The starting design is an 83-residue helical minibinder set against a bacterial heme-binding protein.

Target sequence: MKIRITTLAVLTSGLLLCGASGQALEKAPVLSLDAAQKAAAACRTLAVQKNWRMAIAIADAGANTVLFERMDRSFLGSSDIAVRKAKTSANFPFPTRTAAELSHGKDGKPGVVPGFAWTPGVVTYGGGLPIMAGGAHIGGIGASGGSPEEDEQCAKAGLDAIRDLLK

Starting design: SREKIRKISKELIELYREYGDKLSFEERKKEVKKIIEKYGFKTSDETLSQIDAFLRKIVRGTGRFSPSLFATLLFGFLVVVLN

All structures are models, and each change in binding described here comes from prediction rather than measurement.

The binder meets the target mainly through its third and fourth helices. In helix 3, Ala53 and Phe54 rest against target Pro93, with Phe54 also reaching Phe94, while Arg60 forms a salt bridge with target Glu26. Phe65, in the following loop, lies against target Asn91, Phe92 and Thr119. Helix 4 presents a largely hydrophobic face: Leu69, Phe70 and Leu73 gather around target Phe92, and Thr72, Phe75, Phe77, Val79 and Val80 extend the interface across target Phe94, Thr98, Glu101, Val112 and Val113. From helix 2, Phe25 covers target Gly134 and Gly135.

Each mutant is compared with the template, the best design up to that point, which is initially the starting design.

## Mutant 1: position 54

Changing Phe54 to Tyr gives a poorer predicted binder. The original ring contacts target Pro93 and Phe94, whereas tyrosine keeps only Phe94, and the binder moves on the target. Binder Lys57 gains a hydrogen bond to target His137 and Leu73 reaches target Phe94, but Phe77 and Val80 lose their contacts with target Phe94 and Glu101, respectively. The added hydroxyl may be hard to accommodate on this nonpolar patch. The mutation is not kept.

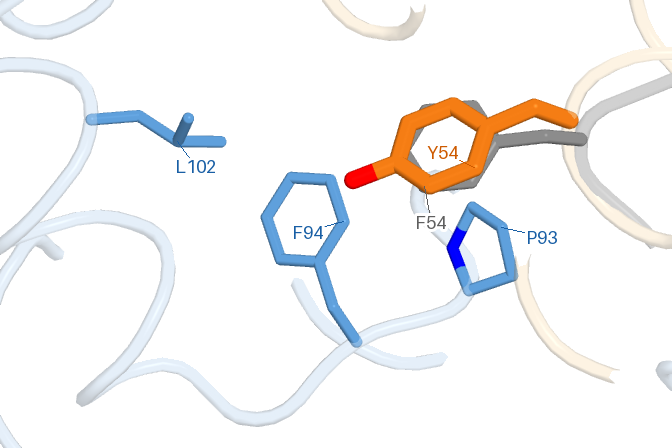
Phe54 to Tyr beside target Pro93, Phe94 and Leu102, with the old side chain in gray, the new one in orange and target residues in blue. These views use one predicted model apiece and draw its polar contacts as dashes; some don't hold up in repeat predictions, and the text doesn't count them.

## Mutant 2: position 57

With Lys57 to Tyr, predicted binding is improved. The lysine in helix 3 only grazes target Ala90, Asn91, Pro93 and His137. Tyrosine lies against Pro93 and His137 and forms a hydrogen bond to the histidine. The binder also repositions, and its Arg64 gains a hydrogen bond to target Asn91. A flat ring carrying a polar group probably suits a site that offers both a proline surface and a hydrogen-bonding partner. This mutant becomes the template.

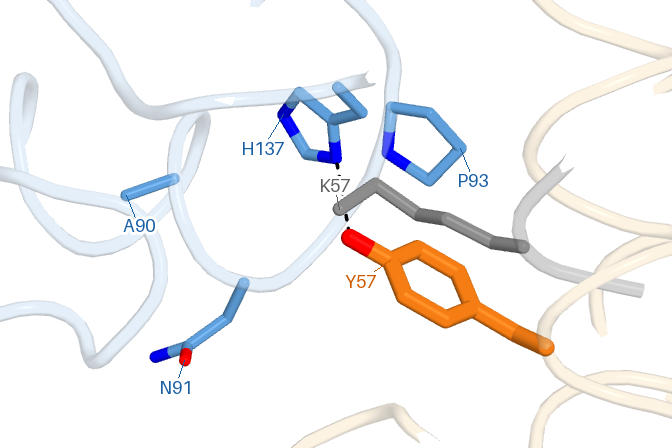
Lys57 to Tyr, shown with target Ala90, Asn91, Pro93 and His137.

## Mutant 3: position 70

The Phe70 to Asn mutant ranks worse. Phe70 belongs to the helix 4 cluster around target Phe92, and the small, polar asparagine makes no lasting contact with the target. As the binder resettles, its Phe65 leaves target Thr119, although Leu73 picks up target Leu102. Loss of the aromatic pairing with Phe92 is the likely cost, and Phe70 stays.

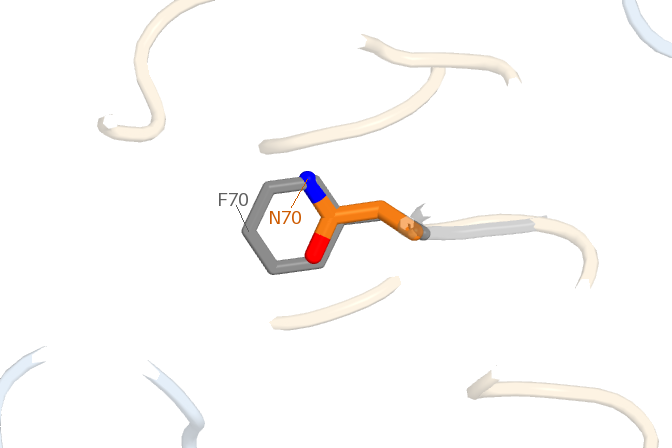
Phe70 to Asn, with the old binder superimposed on the new pose and no target residue near enough to be drawn.

## Mutant 4: position 65

Phe65 to Tyr leaves predicted binding essentially unchanged. Both rings contact target Asn91, Phe92 and Thr119 from the binder's loop. The hydroxyl seems to be tolerated here without finding a useful partner, so the template keeps phenylalanine.

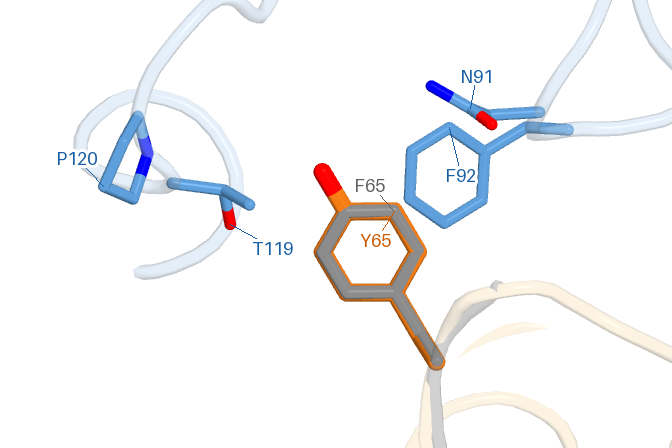
Phe65 to Tyr among target Asn91, Phe92, Thr119 and Pro120.

## Mutant 5: position 54

Phe54 to Tyr, now on the template carrying Tyr57, is predicted to diminish binding sharply. This time the tyrosine retains both target Pro93 and Phe94, yet helix 4 again suffers: Phe77 parts from target Phe94, and Val80 from target Leu102. The loss of the Phe77 contact in both backgrounds suggests that the longer, more polar ring interferes with how helix 4 sits beside it. The mutation is discarded.

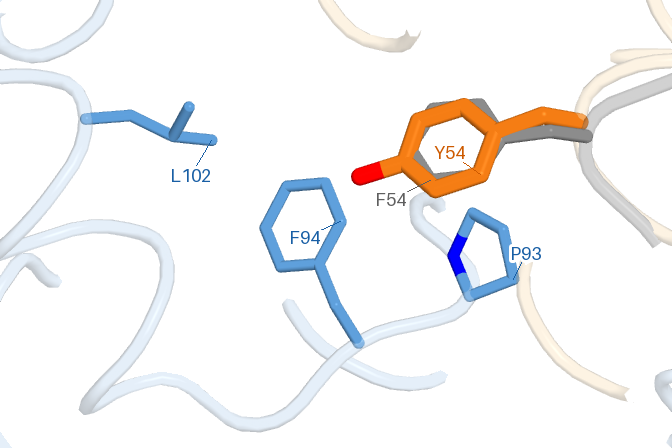
Phe54 to Tyr next to target Pro93, Phe94 and Leu102.

## Mutant 6: position 14

The Glu14 to Tyr mutant ranks about level with the template. Neither side chain at this helix 1 position maintains a contact with the target, which probably explains why exchanging a charge for a ring matters so little. Glu14 is retained.

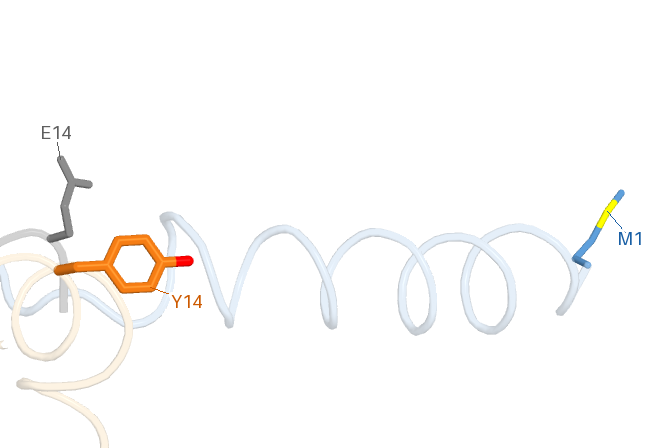
Phe-like tyrosine replacing glutamate in the Glu14 to Tyr mutant, shown with target Met1.

## Mutant 7: position 54

After Phe54 to Ala, predicted binding is about the same. Alanine gives up the ring's contact with target Phe94 and only brushes Pro93, but binder Gln50, one helical turn away, now meets Phe94. That neighbor may make up for part of the loss. The result implies that the phenylalanine contributes little overall, despite its position in the interface. The template is unchanged.

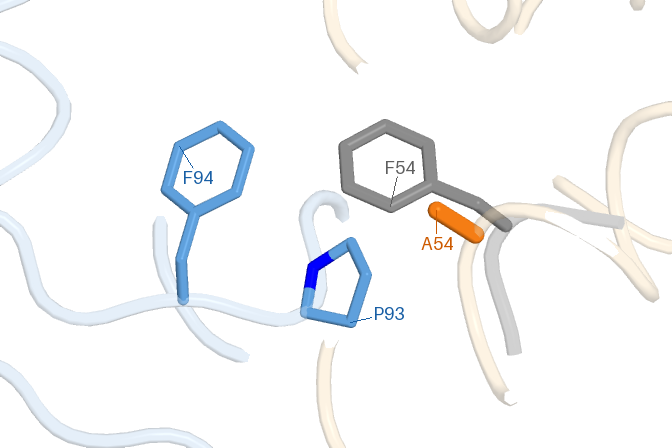
Phe54 to Ala opposite target Pro93 and Phe94.

## Mutant 8: position 57

Tyr57 to Asn reduces predicted binding. Asparagine keeps neither the tyrosine's contacts with target Pro93 and His137 nor its hydrogen bond to His137. The binder changes position, its Arg64 loses the hydrogen bond to target Asn91, and its Gln50 gains one to the backbone of target Pro93. Asparagine can form hydrogen bonds but appears too short to do so here. Tyr57 remains.

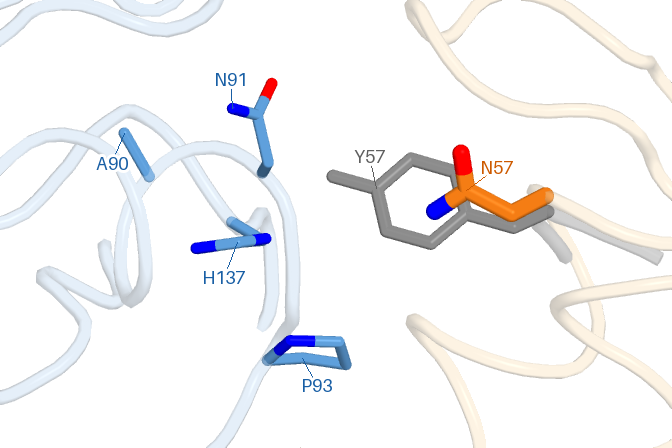
Tyr57 to Asn, with target Ala90, Asn91, Pro93 and His137.

## Mutant 9: position 19

Tyr19 to Met makes no appreciable difference to predicted binding. In the template model, this helix 1 tyrosine touches target Thr7, Leu8 and Leu11, near the N-terminus and apart from the main site. Methionine holds none of these contacts, and the binder's placement changes. The contacts therefore seem to count for little. The mutation is not carried forward.

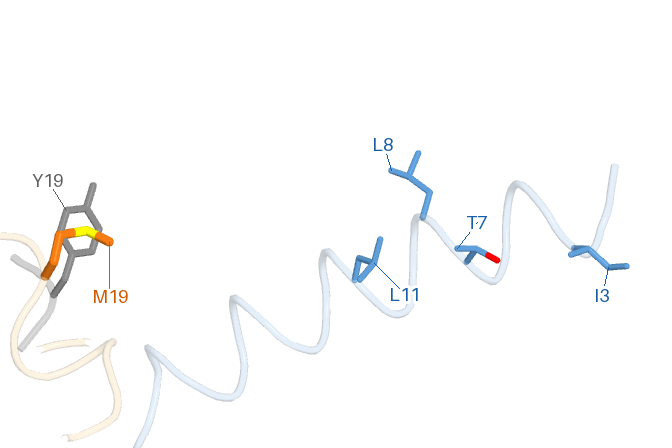
Tyr19 to Met, shown with target Ile3, Thr7, Leu8 and Leu11.

## Mutant 10: position 56

The Arg56 to Gln mutant is a better predicted binder. The arginine in helix 3 has only glancing contact with target Glu26 and Gly135, and forms no salt bridge. Glutamine makes a hydrogen bond to the backbone of Gly135. Glycine leaves its backbone accessible, and a shorter, neutral amide plausibly fits there better than a long, charged side chain. Gln56 joins Tyr57 in the template.

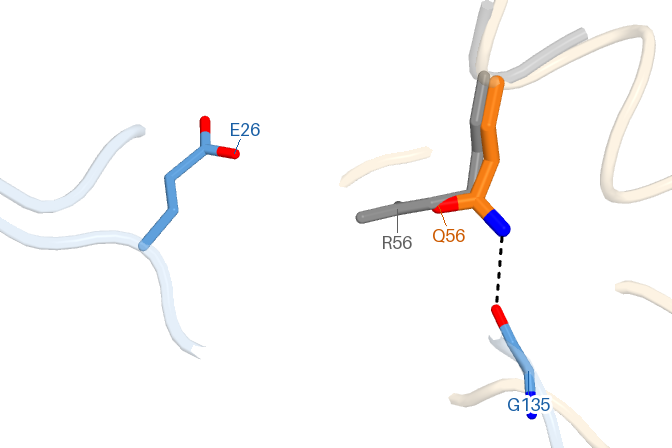
Arg56 to Gln near target Glu26 and Gly135.

## Mutant 11: position 54

Phe54 to Met is predicted to boost binding. Methionine contacts target Pro93 and Phe94 just as phenylalanine does, and binder Gln50 also comes against Phe94, as it does in the alanine mutant. A slender, flexible, nonpolar side chain may cover the patch while leaving room for its neighbors. This would fit the series, in which tyrosine adds bulk and polarity and alanine makes room but sacrifices contact. The template now carries Met54, Gln56 and Tyr57.

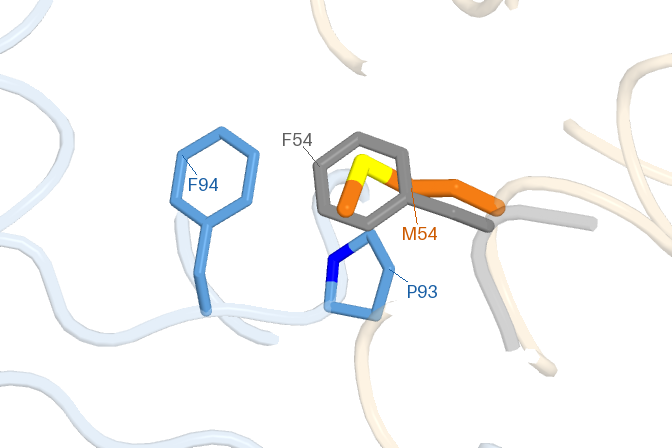
Phe54 to Met against target Pro93 and Phe94.

## Mutant 12: position 57

With Tyr57 to Leu, the design ranks far worse. Leucine still touches target Pro93 but loses both the contact and the hydrogen bond with His137. Binder Gln50 also leaves target Pro93, and Arg64 trades its contact with target Gly62 for one with Asn91. Taken with lysine and asparagine, this suggests that the position needs to engage Pro93 and His137 together, and that hydrophobicity alone is insufficient. The template keeps Tyr57.

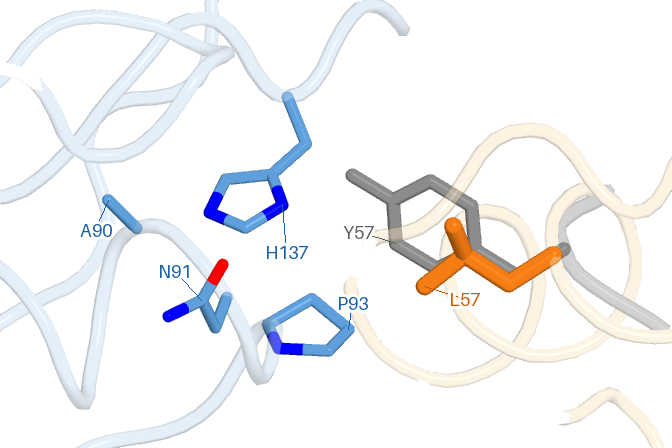
Tyr57 to Leu beside target Ala90, Asn91, Pro93 and His137.

## Mutant 13: position 25

Replacing Phe25 with Lys yields a poorer predicted binder. The helix 2 ring lies over target Gly134 and Gly135. Lysine keeps the Gly135 contact and forms a hydrogen bond to the Gly134 backbone, while binder Gln50 loses touch with target Pro93 and Phe94. A broad ring probably covers this glycine loop better than a charged chain, even one that adds a hydrogen bond. Phe25 is retained.

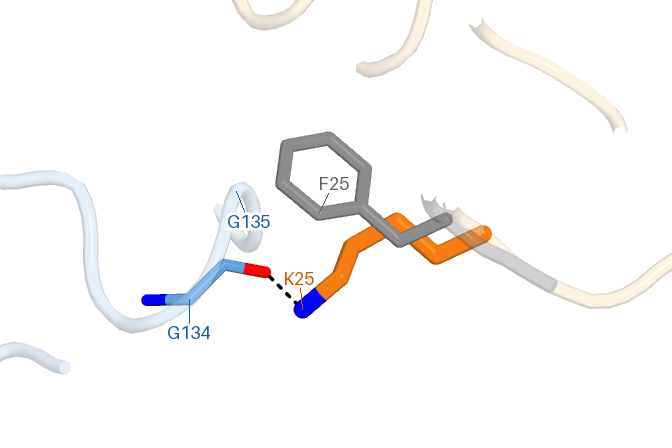
Phe25 to Lys at target Gly134 and Gly135.

## Mutant 14: position 50

For Gln50 to Met, predicted binding is roughly unchanged. The helix 3 glutamine contacts target Pro93 and Phe94, and methionine contacts Phe94 and Pro95. Exchanging one proline for another appears to be an even trade, so Gln50 stays.

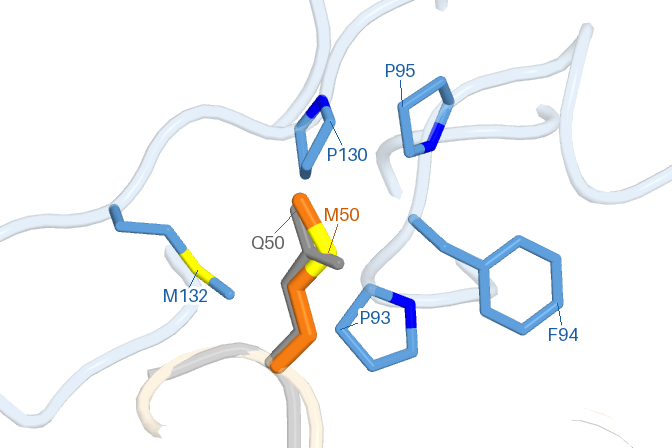
Gln50 to Met, with target Pro93, Phe94, Pro95, Pro130 and Met132.

## Mutant 15: position 53

Ala53 to Lys greatly reduces predicted binding. Alanine touches only target Pro93, whereas lysine also reaches Met132, Gly135 and His137 and forms a hydrogen bond to the Gly135 backbone. However, the binder is displaced and its Gln50 loses target Pro93. The extra contacts probably reflect a long, charged side chain crowded into a space suited to a small one. The mutation is not adopted.

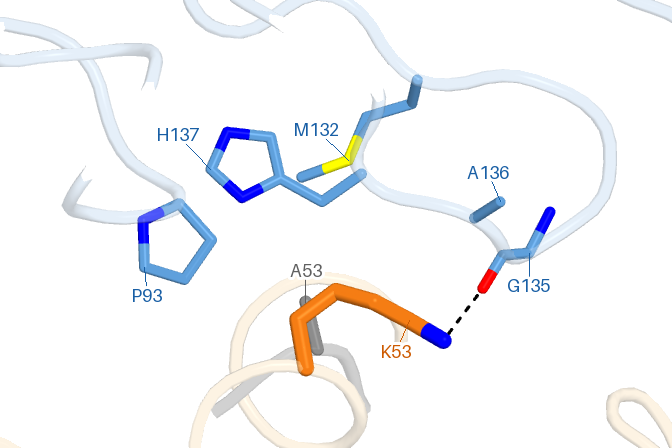
Ala53 to Lys among target Pro93, Met132, Gly135, Ala136 and His137.

## The final design

The best design is mutant 11, which combines Lys57 to Tyr, Arg56 to Gln and Phe54 to Met, all in helix 3. It ranks far better than the starting design, and its interface is predicted with confidence.

Final design: SREKIRKISKELIELYREYGDKLSFEERKKEVKKIIEKYGFKTSDETLSQIDAMLQYIVRGTGRFSPSLFATLLFGFLVVVLN

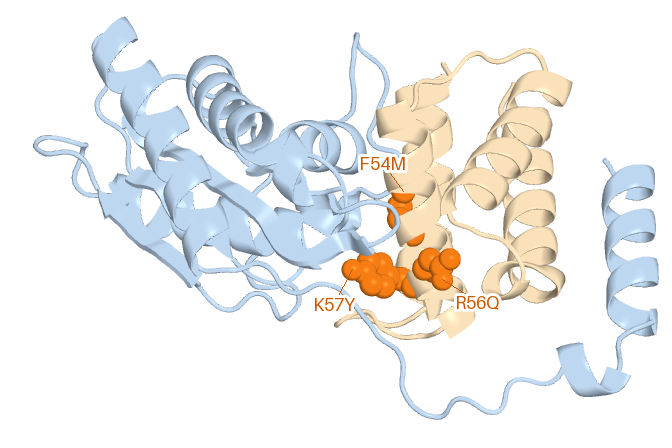
The whole final complex, with the target in pale blue, the binder in pale orange and the side chains that differ from the start as orange spheres.

The predictions favor a binder that fits closely around the target loop containing Phe92, Pro93 and Phe94. At binder position 57 they favor tyrosine, which spans target Pro93 and His137 and offers a hydrogen bond. Position 54 does best with a flexible, nonpolar methionine, and position 53 with the small alanine. Glutamine is preferred to arginine at position 56, although its hydrogen bond to target Gly135 is not a consistent feature of the final model.

Aromatic rings are favored at binder position 70, against target Phe92, and at position 25, over target Gly134 and Gly135. Position 65 accepts phenylalanine or tyrosine, position 50 accepts glutamine or methionine, and the helix 1 mutations have little effect. The rest of the helix 4 face, the Arg60 salt bridge to target Glu26 and the Arg64 hydrogen bonds to target Gly62 and Asn91 complete the modelled interface, but were not tested by mutation.

The predictions argue against tyrosine at binder position 54, leucine or asparagine at 57, asparagine at 70, and lysine at 25 or 53. On this target, an added contact or hydrogen bond is not enough for better predicted binding when the side chain also unsettles its neighbors.